An arginine projects from a helix of the target, a bacterial MPN domain-containing protein, offering a positive charge at the site where a nanobody is modelled to sit. Every effect on binding described here is a prediction from computed structures and may be mistaken.

Target sequence: MGLKKEHFLVIQLNTKNHILKVETVSIGSLNASIVHPREVFKDAVKNSAASIILGYNHTSGDPHPSREDCQVTERIVKGGILLGIDVIDHVIIGKGNYFSFKEEGMI

Starting nanobody: QVQLVESGGGLVQAGDSLRLSCAASGRTSDDFYLGWFRQAPGKERERVASIRTMSGRTDYADSVKGRFTISRDNAKRTLYLQMNTLKPEDTAVYYCAARDWDFDDYWGQGTQVTVSS

Residues are numbered sequentially along each chain, without an antibody numbering scheme. The arginine is the target's Arg67, and the site also takes in helical Cys70, Gln71 and Glu74, a loop bearing His64, and a tail ending in Gly105, Met106 and Ile107. At the start, the binder's Asp30 (CDR1) pairs with Arg67, its Arg52 and Met54 (CDR2) meet the tail, and its Trp101 and Phe103 (CDR3) lie near His64. All changes are to the binder, and each variant is compared with the working design, the best so far.

Problem. What does R27D+W101F, in CDR1 and CDR3, do to the starting design?

Solution. It is predicted to boost binding and becomes the working design. Binder Trp101 touched the target's Cys70 and made a backbone hydrogen bond to His64; the smaller phenylalanine rests against Arg67, Cys70, Gln71, Glu74 and Met106. Binder Asp30 also gains a hydrogen bond to Gln71. Position 27 has no lasting contact either way, so a better ring fit is a plausible reason, though the changes are not separated.

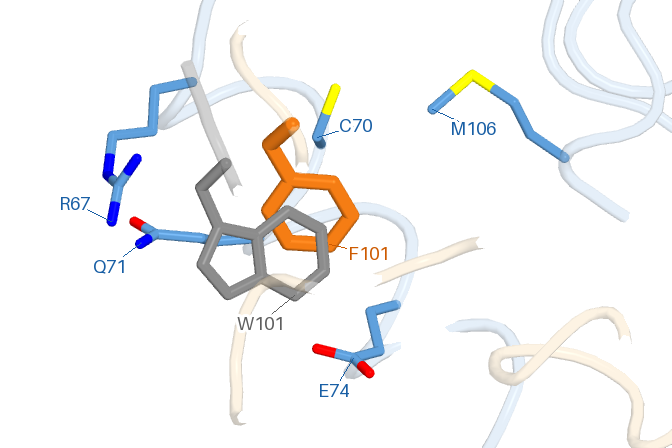
W101F, with the old binder laid onto the new pose, shows the old side chain in gray, the new in orange, and target Arg67, Cys70, Gln71, Glu74 and Met106 in blue. Each close-up shows one of several predicted models, with close polar atoms joined by dashes; the text counts only contacts that most of the models share.

Problem. How does F32Y, which adds a hydroxyl to a CDR1 ring, fare?

Solution. Predicted binding is about the same, and the binder keeps Phe32. Either ring lies against the target's Met106, and the hydroxyl finds no partner on the target.

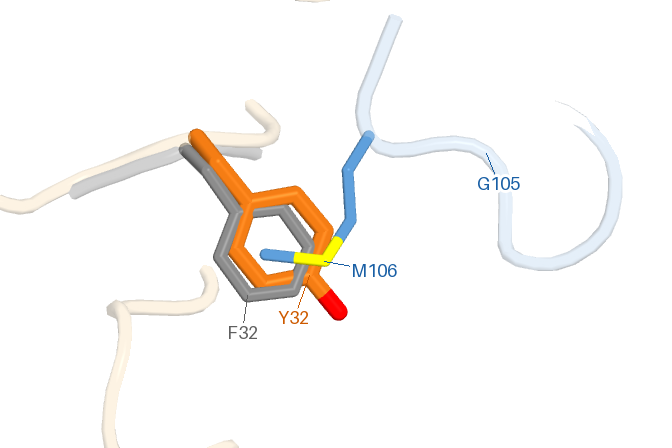
F32Y is shown with target Gly105 and Met106.

Problem. What follows from R57K, an exchange of positive side chains in CDR2?

Solution. The variant is more likely to bind, by the model, and is carried forward. In the working design, binder Arg57 hydrogen-bonds to the backbone of the target's Ile107. Lysine only grazes that residue, and binder Arg52 takes over the bond, leaving the Gly105 backbone. Perhaps Arg52 is the better-placed donor.

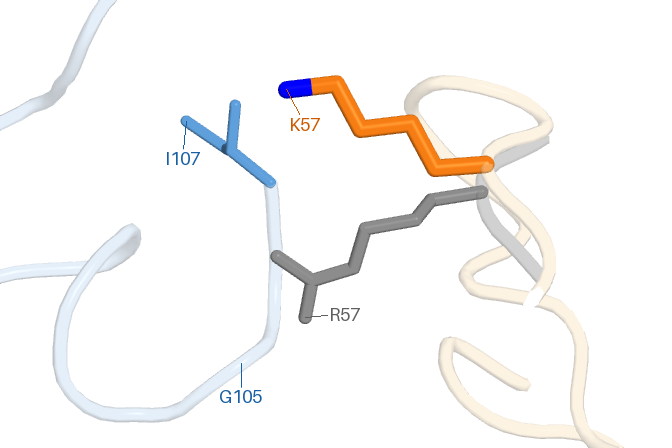
R57K appears beside target Gly105 and Ile107.

Problem. What happens when D100A removes a carboxylate from CDR3?

Solution. The model rates it less likely to bind, so Asp100 stays. That binder aspartate formed a salt bridge with the target's Arg67, which alanine cannot do. Binder Asp102 loses its bridge to Arg67 too, and Asp30 its bond to Gln71, so the cost probably reflects a wider loosening of the polar network.

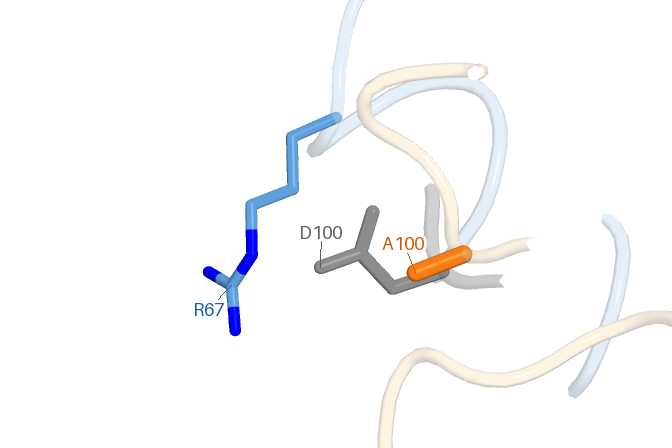
D100A is drawn with target Arg67.

Problem. How does F101D+D102Y, swapping the order of ring and acid in CDR3, compare?

Solution. Predicted binding falls sharply, and the pair is dropped. Binder Phe101 covered the target's helix and Asp102 paired with Arg67; their replacements merely brush His64. Binder Asp100 also loses Arg67. Ring and charge seem to matter by position, although neither change can be blamed alone.

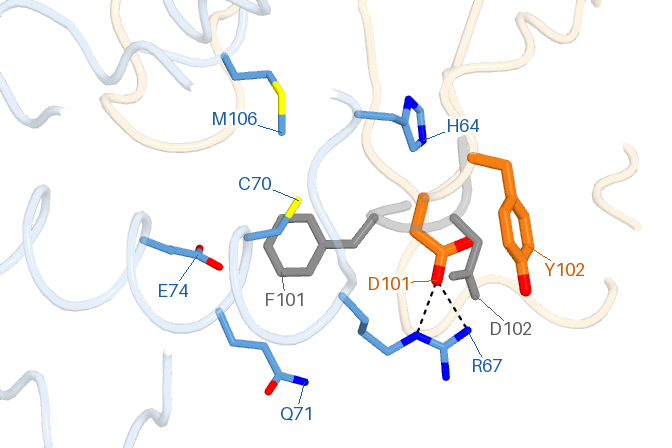
F101D+D102Y is shown with target His64, Arg67, Cys70, Gln71, Glu74 and Met106.

Problem. What is the effect of D30L+S55G, in CDR1 and CDR2?

Solution. This variant is far less likely to bind, by the model, and is set aside. It has no reliable pose from which to read contacts. Binder Asp30 had bonded to the target's Arg67 and Gln71, while Ser55 skimmed Val77, Ile81 and Ile107. Leucine cannot make those polar bonds and glycine makes a loop more flexible; either could contribute.

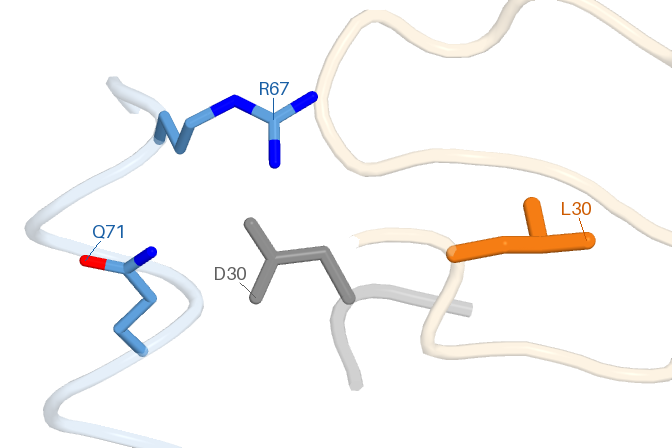
D30L, with the variant laid onto the earlier design's pose, is drawn near target Arg67 and Gln71.

Problem. Where does D102Q+F103H, making neighboring CDR3 residues polar and neutral, leave the design?

Solution. It is predicted to diminish binding greatly and is not kept. Binder Gln102 makes no lasting contact, and Asp100 also parts from the target's Arg67. Binder Phe103 had nestled against His64, Phe99 and Met106, whereas histidine hydrogen-bonds to Glu104. That bond apparently cannot repay the combined loss of nonpolar packing and charge pairing.

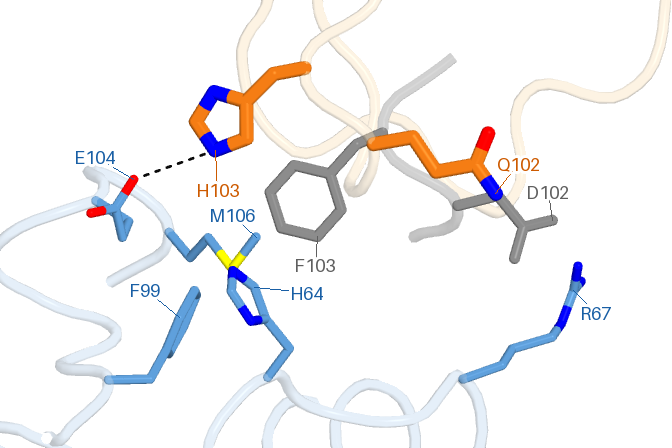
D102Q+F103H appears with target His64, Arg67, Phe99, Glu104 and Met106.

Problem. What comes of D100E+D102V in CDR3?

Solution. Binding becomes much less likely in the model, so the working design stands. Both binder aspartates had paired with the target's Arg67, and the variant cannot be placed with confidence. Lengthening one acid while replacing the other with a branched hydrophobe may upset the loop, but their shares are unknown.

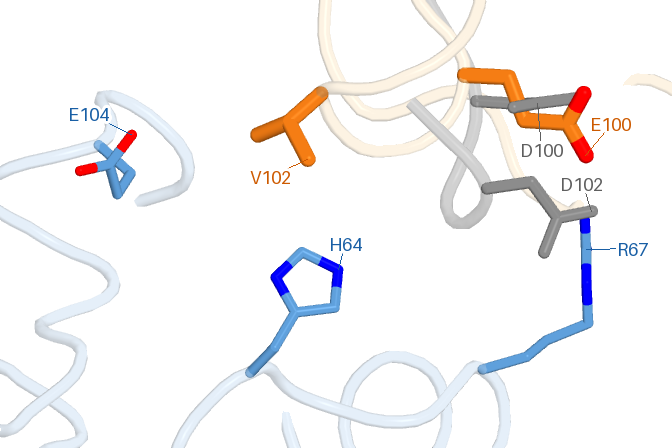
D100E+D102V, with the variant laid onto the earlier design's pose, is shown near target His64, Arg67 and Glu104.

Problem. What does D102G do on its own?

Solution. The prediction hardly moves, and Asp102 is retained. Glycine gives up the salt bridge to the target's Arg67, but binder Asp30 and Asp100 keep theirs, and binder Phe101 gains contact with Met106. This charge therefore looks dispensable, which cautions against blaming its loss alone for the earlier paired results.

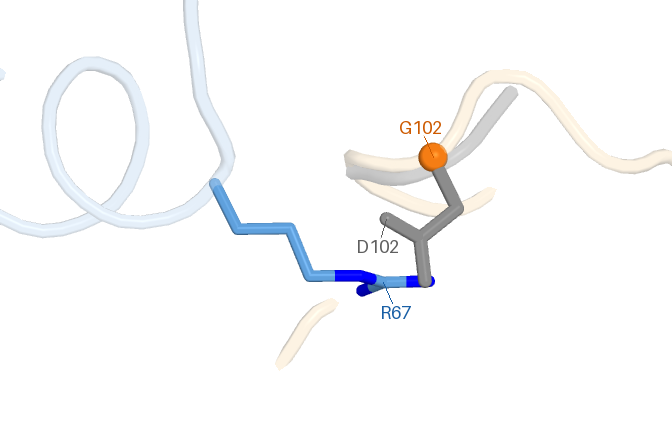
D102G is drawn beside target Arg67.

Problem. How does the binder respond to M54L+F103L, placing leucine in CDR2 and CDR3?

Solution. A large drop in binding is predicted, with no dependable pose, and the variant is discarded. Binder Met54 had fitted against the target's Glu74, Val77, Phe101 and Met106, and binder Phe103 against His64, Phe99 and Met106. Leucine is also nonpolar, so shape may matter at one or both positions.

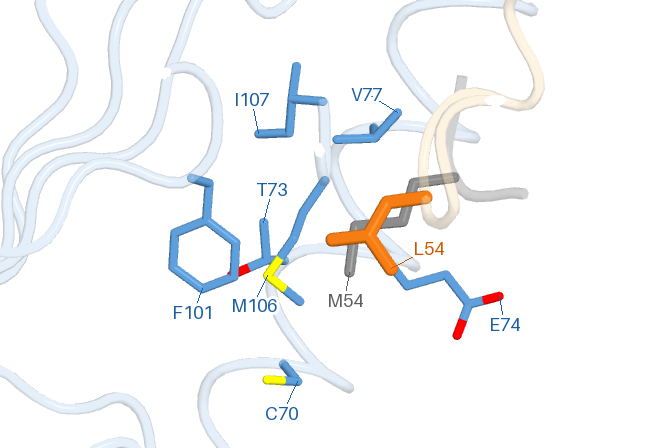
M54L is shown with target Cys70, Thr73, Glu74, Val77, Phe101, Met106 and Ile107.

Problem. What happens with R52Y in CDR2?

Solution. The change is predicted to diminish binding, and Arg52 remains. Tyrosine still lies against the target's Gly105 but lacks the arginine's hydrogen bond to the Ile107 backbone. A long, positive donor probably suits the exposed backbone oxygens of this tail better than a rigid ring.

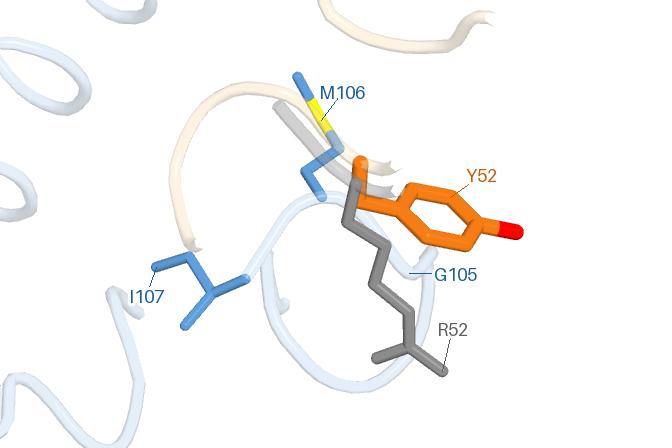
R52Y appears with target Gly105, Met106 and Ile107.

Problem. How does D30E, lengthening the CDR1 acid, compare?

Solution. It is about as likely to bind, by the model, so Asp30 stays. Glutamate preserves the salt bridge to the target's Arg67 and the hydrogen bond to Gln71. It avoids the aspartate's close approach to the like-charged Glu74, but binder Asp100 loses Arg67, and these effects may cancel.

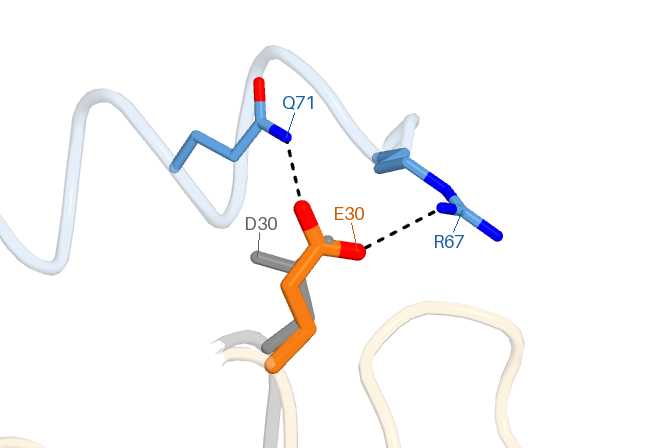
D30E is drawn with target Arg67 and Gln71.

Problem. What does F101K, putting a positive charge in CDR3, bring?

Solution. It greatly diminishes predicted binding and is rejected. The binder's lysine forms a salt bridge with the target's Glu74 and still touches Cys70, but loses the ring's packing on Arg67 and Gln71. Binder Asp30 also lets go of Gln71. This stretch of helix seems to favor a flat cover over a charge partner.

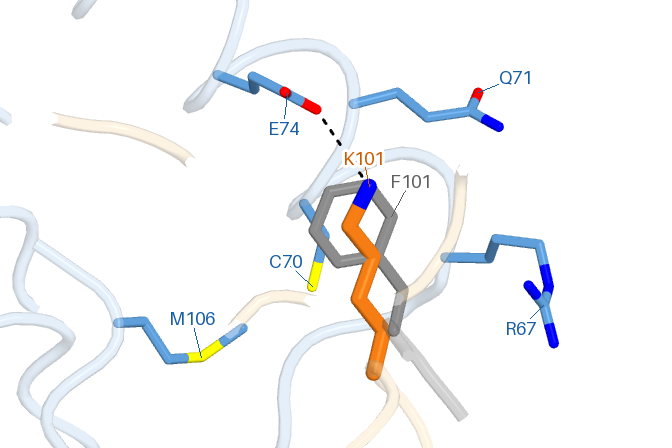
F101K is shown against target Arg67, Cys70, Gln71, Glu74 and Met106.

Problem. What is the result of S55V in CDR2?

Solution. The model finds this variant more likely to bind, and it becomes the working design. Binder Ser55 only skimmed the target's Val77, Ile81 and Ile107, whereas valine settles against Ile107. A small hydrophobe is presumably a better match than a hydroxyl for these nonpolar neighbors.

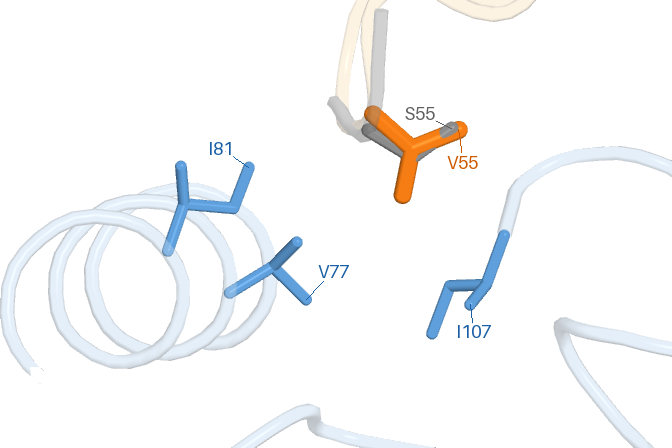
S55V appears with target Val77, Ile81 and Ile107.

Problem. How does T53Y+F101L, in CDR2 and CDR3, fare?

Solution. Predicted binding is much diminished, and neither change is kept. Binder Thr53 scarcely reached the target's Lys78; tyrosine bonds to Glu74 and the Gly105 backbone and lies against Met106. Binder Leu101 keeps Cys70 and makes a backbone bond to His64, but loses Arg67, Gln71 and Glu74. The new contacts may not offset the missing ring, or the tyrosine itself may shift the fit.

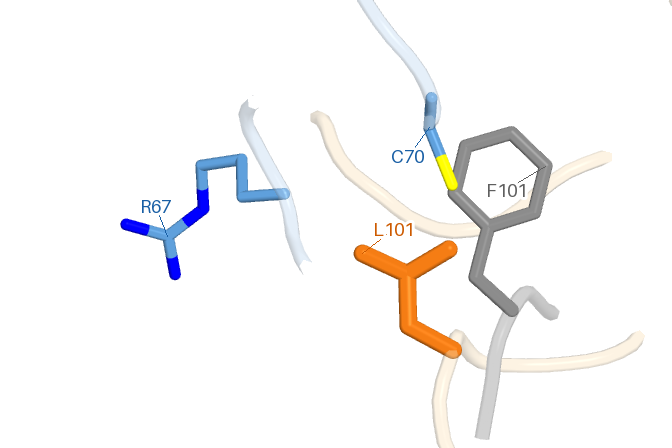
F101L, with the old binder laid onto the new pose, is drawn with target Arg67 and Cys70.

Problem. What follows from M54Q+D102Q, placing glutamine in CDR2 and CDR3?

Solution. The variant is far less likely to bind, by the model, and goes no further; its pose is uncertain. Binder Met54 had packed against the target's Glu74, Phe101 and Met106, and Asp102 had paired with Arg67. Since glycine is tolerated at 102, a polar amide in methionine's largely nonpolar niche is the likelier cause, though it is not tested alone.

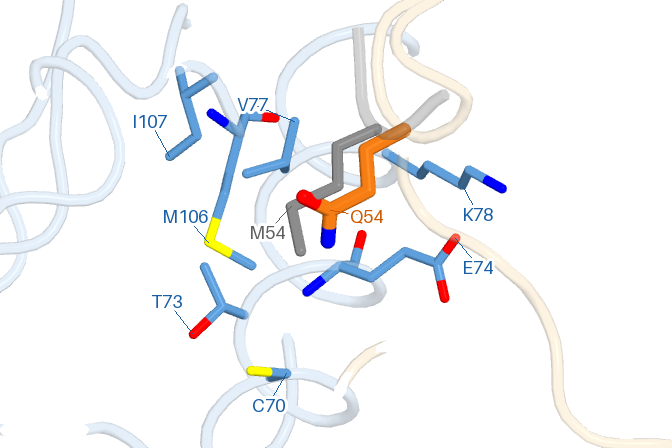
M54Q, with the variant laid onto the earlier design's pose, is shown near target Cys70, Thr73, Glu74, Val77, Lys78, Met106 and Ile107.

Problem. What does M54L+F101W, which brings back the original tryptophan, do?

Solution. It is predicted to diminish binding severely and is left behind. No trustworthy pose emerges to compare with the packing of binder Met54 on the target's Met106 or of binder Phe101 on the helix. Tryptophan allowed a pose in the starting design, so suspicion falls on leucine, without proof.

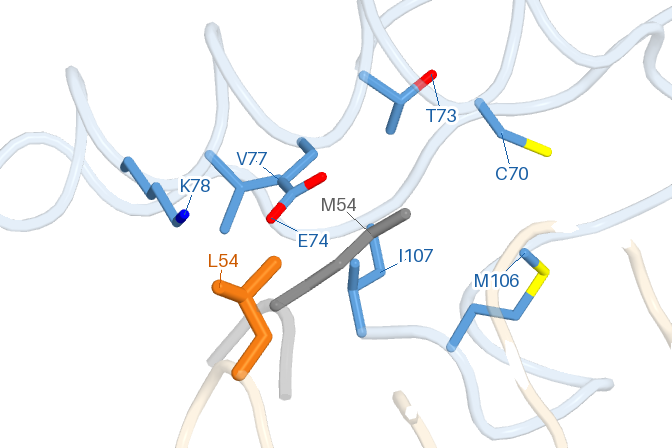
M54L appears with target Cys70, Thr73, Glu74, Val77, Lys78, Met106 and Ile107.

Problem. What is the effect of D31L+D105Q, removing acids from CDR1 and CDR3?

Solution. The pair is predicted to boost binding and is adopted. Neither binder position touches the target steadily before or after, so contacts do not explain the gain, and neither change can take sole credit.

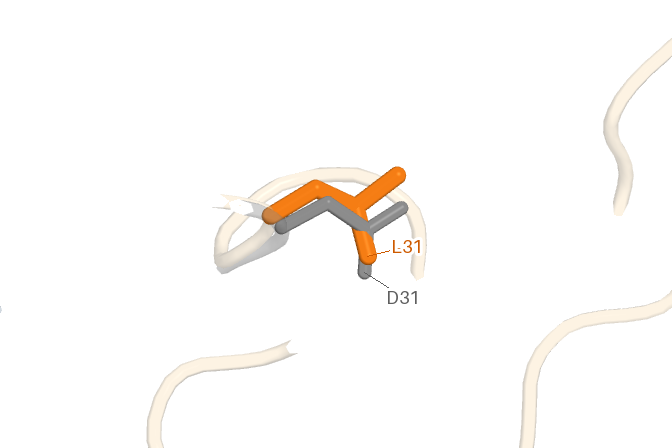
D31L is shown with no target residue close enough to draw.

The best design overall carries R27D+D31L+S55V+R57K+W101F+D105Q. By the model it is far more likely to bind than the start, and its interface is confidently predicted.

Final nanobody: QVQLVESGGGLVQAGDSLRLSCAASGDTSDLFYLGWFRQAPGKERERVASIRTMVGKTDYADSVKGRFTISRDNAKRTLYLQMNTLKPEDTAVYYCAARDFDFDQYWGQGTQVTVSS

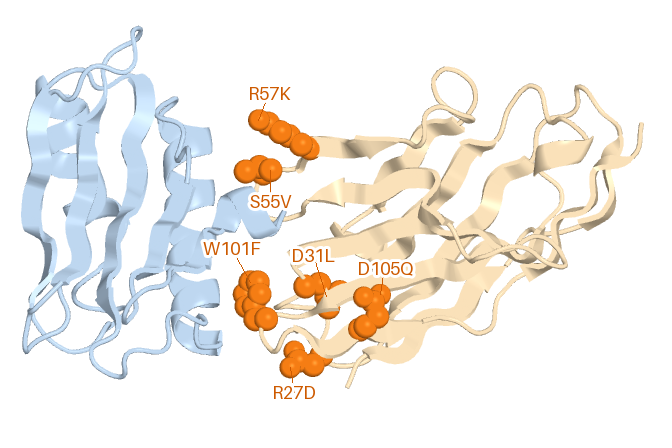
The whole final complex has the target in pale blue, the binder in pale orange, and side chains that differ from the start as orange spheres.

For this target, the predictions favor acids around Arg67: aspartate or glutamate at binder position 30, also reaching Gln71, and aspartate at 100, with the charge at 102 optional. They favor phenylalanine at binder position 101, lying across the target's Arg67, Cys70, Gln71 and Glu74. Around the target's Met106, they support an aromatic ring at 32, methionine at 54 and phenylalanine at 103, although the last two are only ever changed alongside other residues. At the target's Ile107, they favor arginine at 52 to bond the backbone, valine at 55 for nonpolar packing, and lysine over arginine at 57. They argue against putting a charge at 101, losing the donor at 52, or releasing both CDR3 acids from Arg67 at once, even when new polar contacts form in exchange.